# Reading Mutations in a Minibinder Against an HNH Nuclease Domain-Containing Protein

The target sequence, from an HNH nuclease domain-containing protein: MVTQQRLKELFKYLPETGEFIRLIDIANQKAGSVAGYERDGYLVIGVDSTKEYAHRLAFLYMEGYMPEEVDHKDRDGLNNKWDNLRKSTSKQNKQNRKIPNKSGYSGISWNKQRQKWYVRIQGVYGGVFNYEDLSLAIKKANNLRVQKQGDFARLEEFQGTIPSLEELNK

The starting minibinder, 81 residues long: QTDDEFVDEILDENPDLFDAIVALHEDPTAENRQVLLDTMIRVMREHGASEASIAYFRERMASLDAEGQFNFVYEAMEALQ

Structure prediction before any mutation:
């Protein structure tokens, strides 16, 4: 578990920019560099071989504890300036994220080498599906959402079209 | 580059890793667990992961059931960025 003390040993958080600056060299990561990479519209930082969202780490850094949920006031999950962050008990933050994948459906990705859709919802792998079976992949993803979120799951409906293979294989 | 785009590239570049993930999901035998572990470690080394990170990955994989293992492999791929 990441502590505030350990976080401050490894990083300097800049509330005015939202950046975490590395303080020590670890592996290929150089002191002075900006930490983090994008995941699902949020910034993620590796800490001692674990990973955590930068917005949660900002609260740990500034207040000494990690809230269950953190909300971005401007709905930009990459903007981790301190004045843009607030605590939230709602799961609505996860529903506001952009969905950058080529399928157009959250949790469904395309593998070019195997020519398959694959499903992953909140860390749970849902298997692979043939190109023509995107509607089945969507159904599987929805089933996993219900398993993870219960009656409050936000389900996605198949919109009737499948993205072209030309676009998927670019 | 988004997290999903990076993972998609890793899996496109490493079809044996993709196959290992699929195989474990379909049949969670000890052999399929070991293949996934060894294959992901190869990919981690190719992406410059430290031996300390690999040792941690190995330890975590040993403590996880099959569902946990392939989910942790996805997290490990994301961490290679």
């Amino acid at each position: 578990m990441v502590t505030q003390q350990r976080l401050k040993e490894l990083f300097k958080y800049l509330p005015e920019t939202g950046e975490f600056i590395r303080l020590i060299d670890i592996a290929n990561q150089k002191a002075g560099s900006v930490a983090g990479y994008e995941r699902d519209g949020y910034l993620v930082i590796g800490v001692d071989s674990t990973k955590e969202y930068a917005h949660r780490l900002a609260f740990l850094y500034m207040e000494g504890y990690m809230p269950e949920e953190v909300d971005h006031k401007d709905r930009d999950g990459l903007n981790n300036k301190w004045d843009n962050l607030r605590k939230s008990t709602s799961k609505q933050n996860k529903q506001n994220r952009k969905i950058p994948n080529k399928s157009g459906y959250s949790g469904i990705s395309w593998n070019k080498q195997r020519q398959k859709w694959y499903v992953r919802i909140q860390g749970v792998y849902g298997g692979v599906f043939n190109y023509e079976d995107l509607s089945l992949a969507i159904k599987k993803a929805n089933n996993l959402r219900v398993q993870k979120q219960g009656d409050f799951a936000r389900l996605e409906e198949f919109q009737g079209t499948i993205p072209s293979l030309e676009e998927l294989n670019k | 580059q988004t997290d999903d785009e990076f993972v998609d590239e890793i899996l496109d570049e490493n079809p044996d890793l993709f196959d290992a993930i699929v195989a474990l999901h379909e049949d969670p035998t000890a052999e399929n667990r070991q293949v996934l572990l060894d294959t992901m470690i190869r990919v981690m080394r190719e992406h410059g992961a430290s031996e300390a990170s690999i040792a941690y990955f190995r330890e975590r994989m040993a403590s996880l059931d099959a569902e946990g293992q392939f989910n942790f492999v996805y997290e490990a791929m994301e961490a290679l960025q």

The site centers on target strands bearing Asn111, Tyr118, Arg120, Tyr125 and Val128, beside a loop holding Lys112, Gln113 and Arg114. The binder meets this mix of aromatic and positively charged side chains with helices 1, 2 and 5.

Every structure and outcome here is computed, and none is confirmed by experiment. Each mutant is compared with the parent sequence, meaning the best design so far.

## 1. Positions 12 and 22

Does the mutant with aspartate 12 to histidine and valine 22 to serine at least match the parent sequence? No, its predicted binding falls short.

In helix 1, Asp12 hydrogen-bonds to the backbone of target Lys112, while Val22 in helix 2 grazes target Tyr125 and Val128. The mutant cannot be placed reliably, and neither mutation can be blamed alone. Both are dropped.

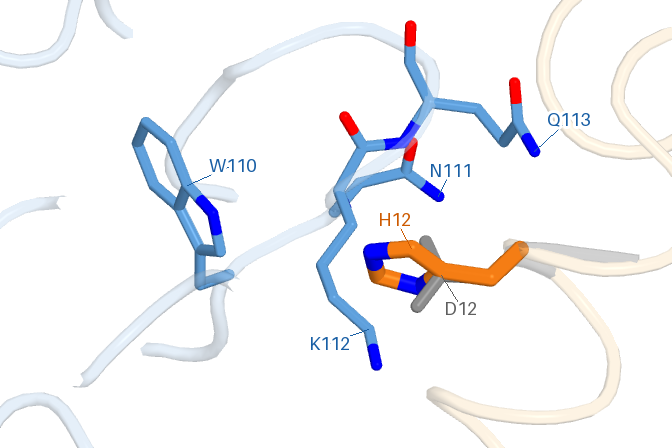
Aspartate 12 to histidine, overlaid on the parent pose near target Asn111 and Lys112, with the old side chain gray, the new orange and target residues blue. Throughout, dashed lines are the polar contacts of just the one model drawn; only those that persist from model to model count as bonds in the text.

## 2. Position 21

After isoleucine 21 to leucine, does the binder attach better? No, it is predicted to attach about as before.

Ile21 in helix 2 rests against target Tyr125. Leucine, equally large but differently branched, makes no lasting contact, and the pose shifts, perhaps compensating. Ile21 stays.

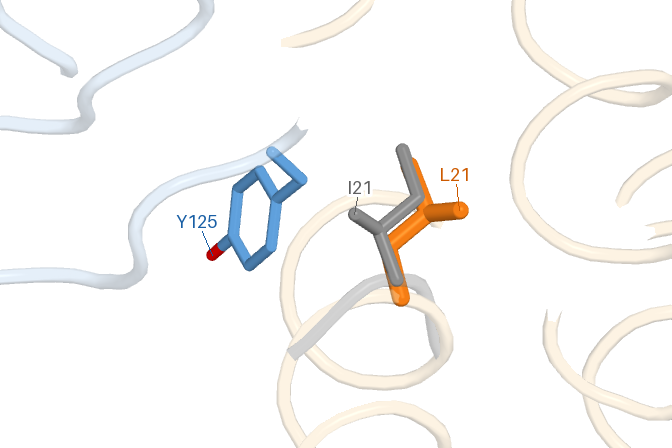
Isoleucine 21 to leucine beside target Tyr125.

## 3. Positions 15 and 19

Is proline 15 to alanine with aspartate 19 to glutamine affinity-enhancing, affinity-reducing or neutral? The pair is predicted to reduce affinity.

In helix 2, Pro15 leans on target Gln113 and Asp19 forms a salt bridge with target Arg114. Uncharged glutamine cannot keep that bridge, but the mutant's pose is uncertain and losing proline may also matter. Neither is kept.

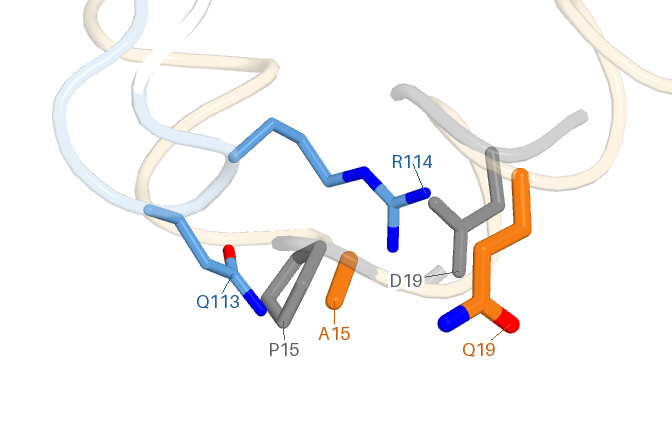
Proline 15 to alanine and aspartate 19 to glutamine, with target Gln113 and Arg114.

## 4. Position 48

Is glycine 48 to glutamine bad news for binding? No, the prediction is neither good nor bad.

Neither residue in this binder loop keeps in touch with the target, which probably explains the indifference. Gly48 stays.

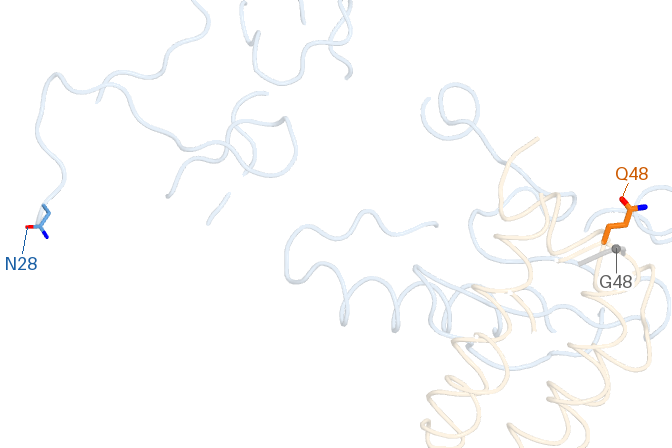
Glycine 48 to glutamine, with target Asn28.

## 5. Position 22

What happens to binding when the binder carries valine 22 to alanine? It is predicted to improve.

Alanine, like valine, only brushes target Tyr125 and Val128. However, the pose shifts: binder Asp12 gains a hydrogen bond to target Asn111, and binder His25 meets target Gly127. The smaller side chain may let helix 2 settle better. This mutant becomes the parent sequence.

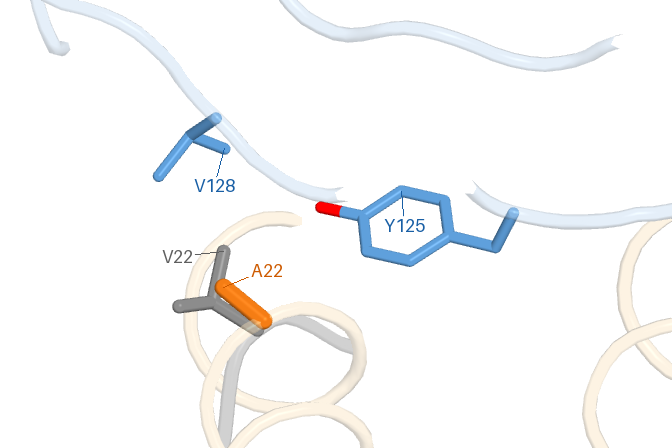
Valine 22 to alanine near target Tyr125 and Val128.

## 6. Position 15

Does proline 15 to histidine clear the bar set by the parent sequence? No, predicted binding falls far short.

Pro15 lies against target Gln113, whereas the mutant finds no dependable placement. Proline's compact, rigid ring may shape the start of helix 2 in a way histidine cannot. Pro15 stays.

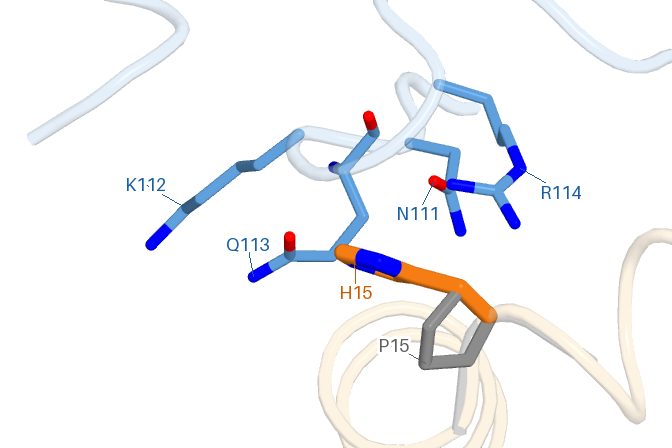
Proline 15 to histidine, overlaid on the parent pose near target Gln113 and Arg114.

## 7. Position 18

Does phenylalanine 18 to isoleucine help the binder attach? No, it is expected to attach far less well.

From helix 2, Phe18 nestles among target Asn111, Arg114, Tyr118 and Val128. The mutant's contacts are uncertain, but shorter, branched isoleucine probably cannot span this surface as a flat ring does. Phe18 remains.

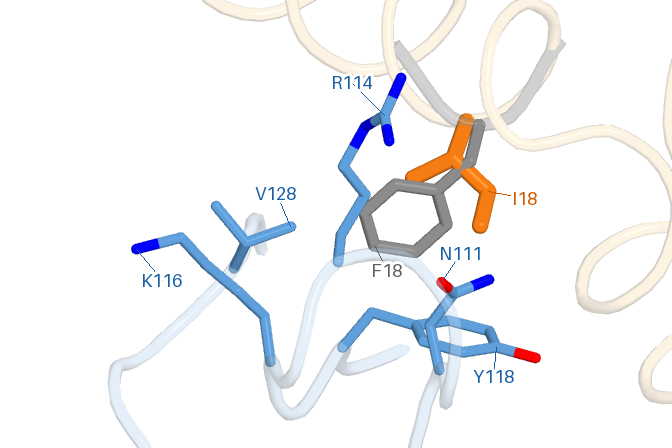
Phenylalanine 18 to isoleucine, overlaid on the parent pose among target Asn111, Arg114, Tyr118 and Val128.

## 8. Positions 25 and 67

How would you classify histidine 25 to serine with glutamate 67 to phenylalanine? The computed effect is affinity-reducing.

His25 in helix 2 covers target Tyr125 and Gly127, while Glu67 in helix 5 skims target Val124. The mutant has no clear pose. Either losing the histidine ring or adding bulk at 67 could be responsible, and both mutations are discarded.

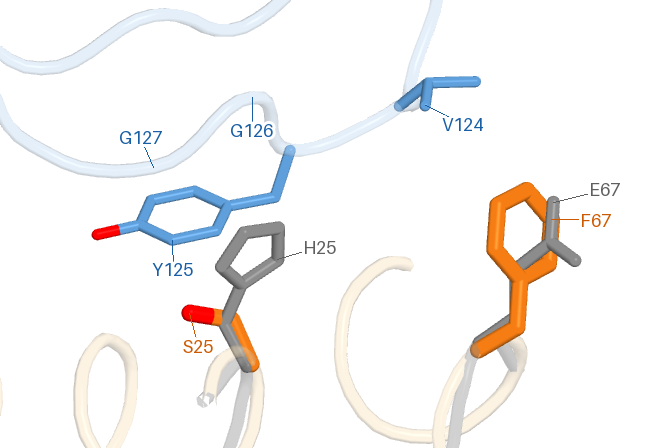
Histidine 25 to serine and glutamate 67 to phenylalanine, overlaid on the parent pose along target Val124 to Gly127.

## 9. Position 18

Is phenylalanine 18 to lysine bad news for binding? Yes, the prediction is very bad news.

No trustworthy pose emerges. Lysine removes the ring that meets target Tyr118 and Val128, and would bring positive charge near target Arg114. Since isoleucine also fares badly, ring loss may be explanation enough. Phe18 stays.

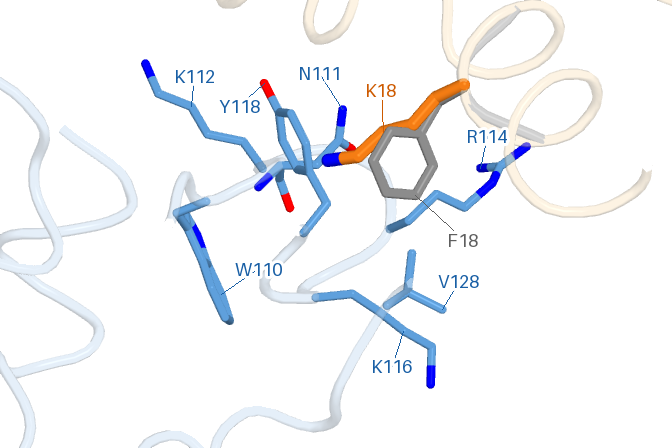
Phenylalanine 18 to lysine, overlaid on the parent pose near target Arg114, Lys116 and Tyr118.

## 10. Position 12

What does aspartate 12 to leucine do to binding? Predicted binding deteriorates sharply.

Binder Asp12 now hydrogen-bonds to target Asn111 and the Lys112 backbone. Leucine's side chain can make neither bond, a plausible reason the mutant lacks a convincing pose. Asp12 is retained.

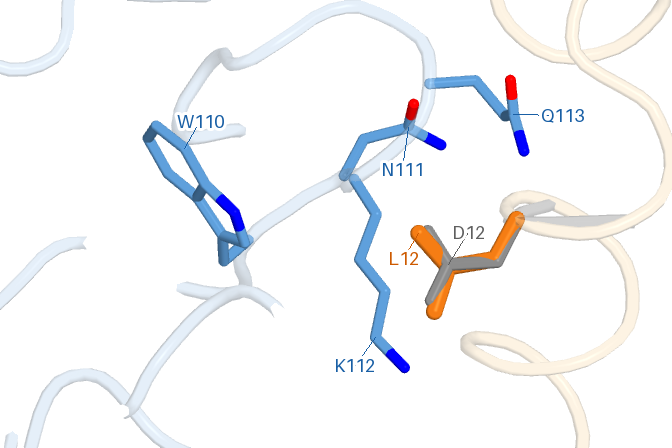
Aspartate 12 to leucine, overlaid on the parent pose near target Asn111 and Lys112.

## 11. Position 8

Is the aspartate 8 to methionine mutant at least as good as the parent sequence? No, its modelled binding is far weaker.

Asp8 in helix 1 hydrogen-bonds to target Ser109 and Tyr118. The mutant's placement is unresolved, but long, nonpolar methionine may fit poorly beside those hydroxyl groups. It is not adopted.

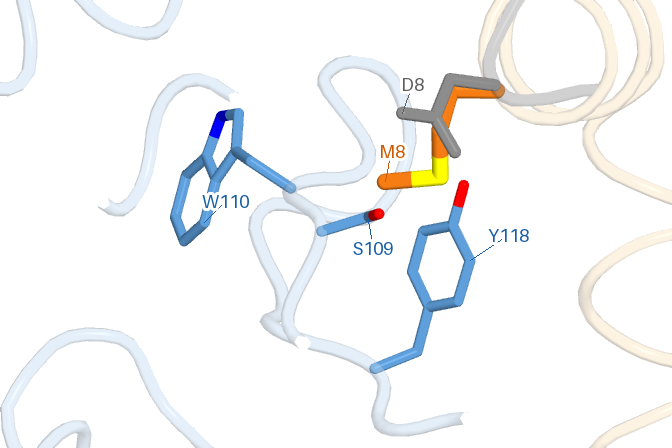
Aspartate 8 to methionine, overlaid on the parent pose near target Ser109 and Tyr118.

## 12. Position 11

After leucine 11 to lysine, does the binder hold on better? No, its predicted hold is much poorer.

Leu11 in helix 1 presses against target Tyr118, and its backbone hydrogen-bonds to target Asn111. The new contacts are unclear, though burying a charge in this nonpolar contact is probably costly. Leu11 stays.

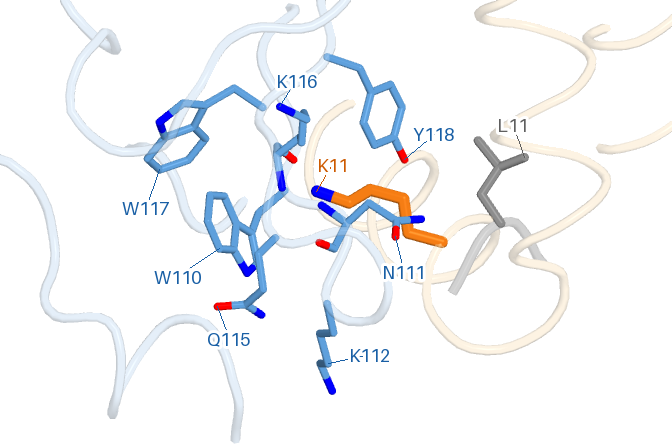
Leucine 11 to lysine, overlaid on the parent pose near target Asn111, Lys116 and Tyr118.

## 13. Positions 8 and 25

Does aspartate 8 to methionine with histidine 25 to glutamine enhance affinity, reduce it or leave it alone? It greatly reduces predicted affinity.

Contacts with target Ser109 and Tyr118 (from Asp8) and Tyr125 and Gly127 (from His25) give way to an uncertain pose. Methionine alone already does great harm, so glutamine's share is unknown. Neither is kept.

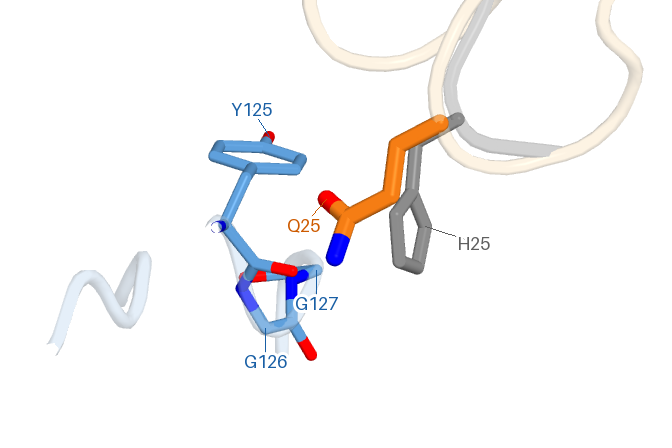
Histidine 25 to glutamine, overlaid on the parent pose along target Tyr125, Gly126 and Gly127.

## 14. Positions 2 and 8

Is threonine 2 to tyrosine with aspartate 8 to serine bad news? No, it is good news for predicted binding.

In the binder's opening loop, Tyr2 reaches target Pro100, where the parent's Thr2 has no stable contact. Ser8 gives up aspartate's hydrogen bonds and merely grazes target Tyr118, suggesting that methionine's problem is bulk or greasiness more than lost bonds.

The pose shifts, restoring two starting contacts: binder Asn71 hydrogen-bonds to the target's Tyr125 backbone, and binder Tyr74 meets target Tyr118. Neither mutation earns the credit alone, and both enter the parent sequence.

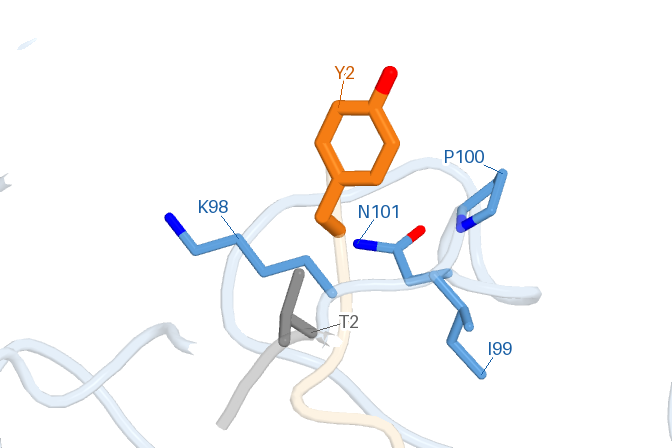
Threonine 2 to tyrosine near target Ile99 and Pro100, with the old binder overlaid on the new pose.

## 15. Position 21

What happens when this parent sequence takes isoleucine 21 to leucine? Binding is predicted to deteriorate severely.

Ile21 still rests on target Tyr125, but the mutant cannot be positioned with confidence. The same mutation is neutral in the starting design, so the intervening changes may leave less freedom to adjust. Ile21 remains.

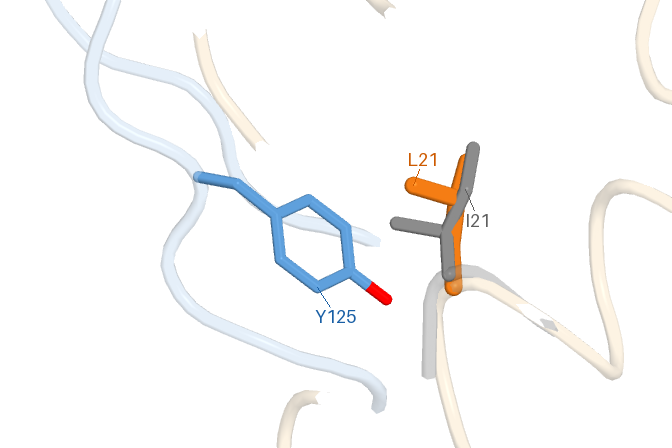
Isoleucine 21 to leucine, overlaid on the parent pose beside target Tyr125.

## 16. Position 74

Does tyrosine 74 to phenylalanine measure up to the parent sequence? Yes, and far surpasses it in predicted binding.

Tyr74 in helix 5 touches target Tyr118, Arg120 and Tyr125, while phenylalanine keeps Arg120 and Tyr125. These contacts do not explain the gain, though shedding a poorly accommodated hydroxyl might. The mutation is kept.

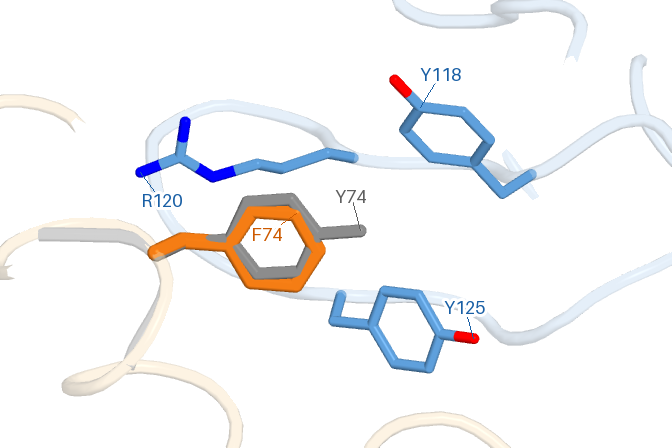
Tyrosine 74 to phenylalanine among target Tyr118, Arg120 and Tyr125, with the old binder overlaid on the new pose.

## What the predictions favor

The best design overall carries Tyr2, Ser8, Ala22 and Phe74, and is predicted to bind far better than the start: QYDDEFVSEILDENPDLFDAIAALHEDPTAENRQVLLDTMIRVMREHGASEASIAYFRERMASLDAEGQFNFVFEAMEALQ

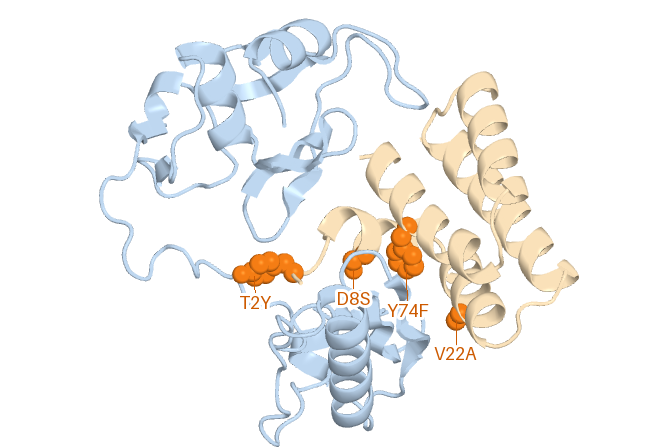
The final complex, with the target pale blue, the binder pale orange and side chains that differ from the start as orange spheres.

The predictions favor a nonpolar center on the binder: Leu11 and aromatic Phe18 against target Tyr118, with Ile21, Phe70 and Phe74 around target Tyr125. Small Ala22 suits target Val128, and the His25 ring lies along the same strand.

Around this center, binder Asp12 supplies hydrogen bonds to target Asn111 and the Lys112 backbone, and acidic Asp19 and Glu78 pair with target Arg114 and Arg120. Binder Asn71 bonds to the target's Tyr125 backbone, although it, Phe70 and Glu78 are untested by mutation. Tyr2, now against target Lys98 and Ile99, is favored together with Ser8.

The predictions discourage lysine at binder positions 11 and 18, methionine at 8, leucine at 12 and histidine at 15. Even nonpolar swaps call for care, since isoleucine at 18 and, in some backgrounds, leucine at 21 are expected to weaken binding greatly.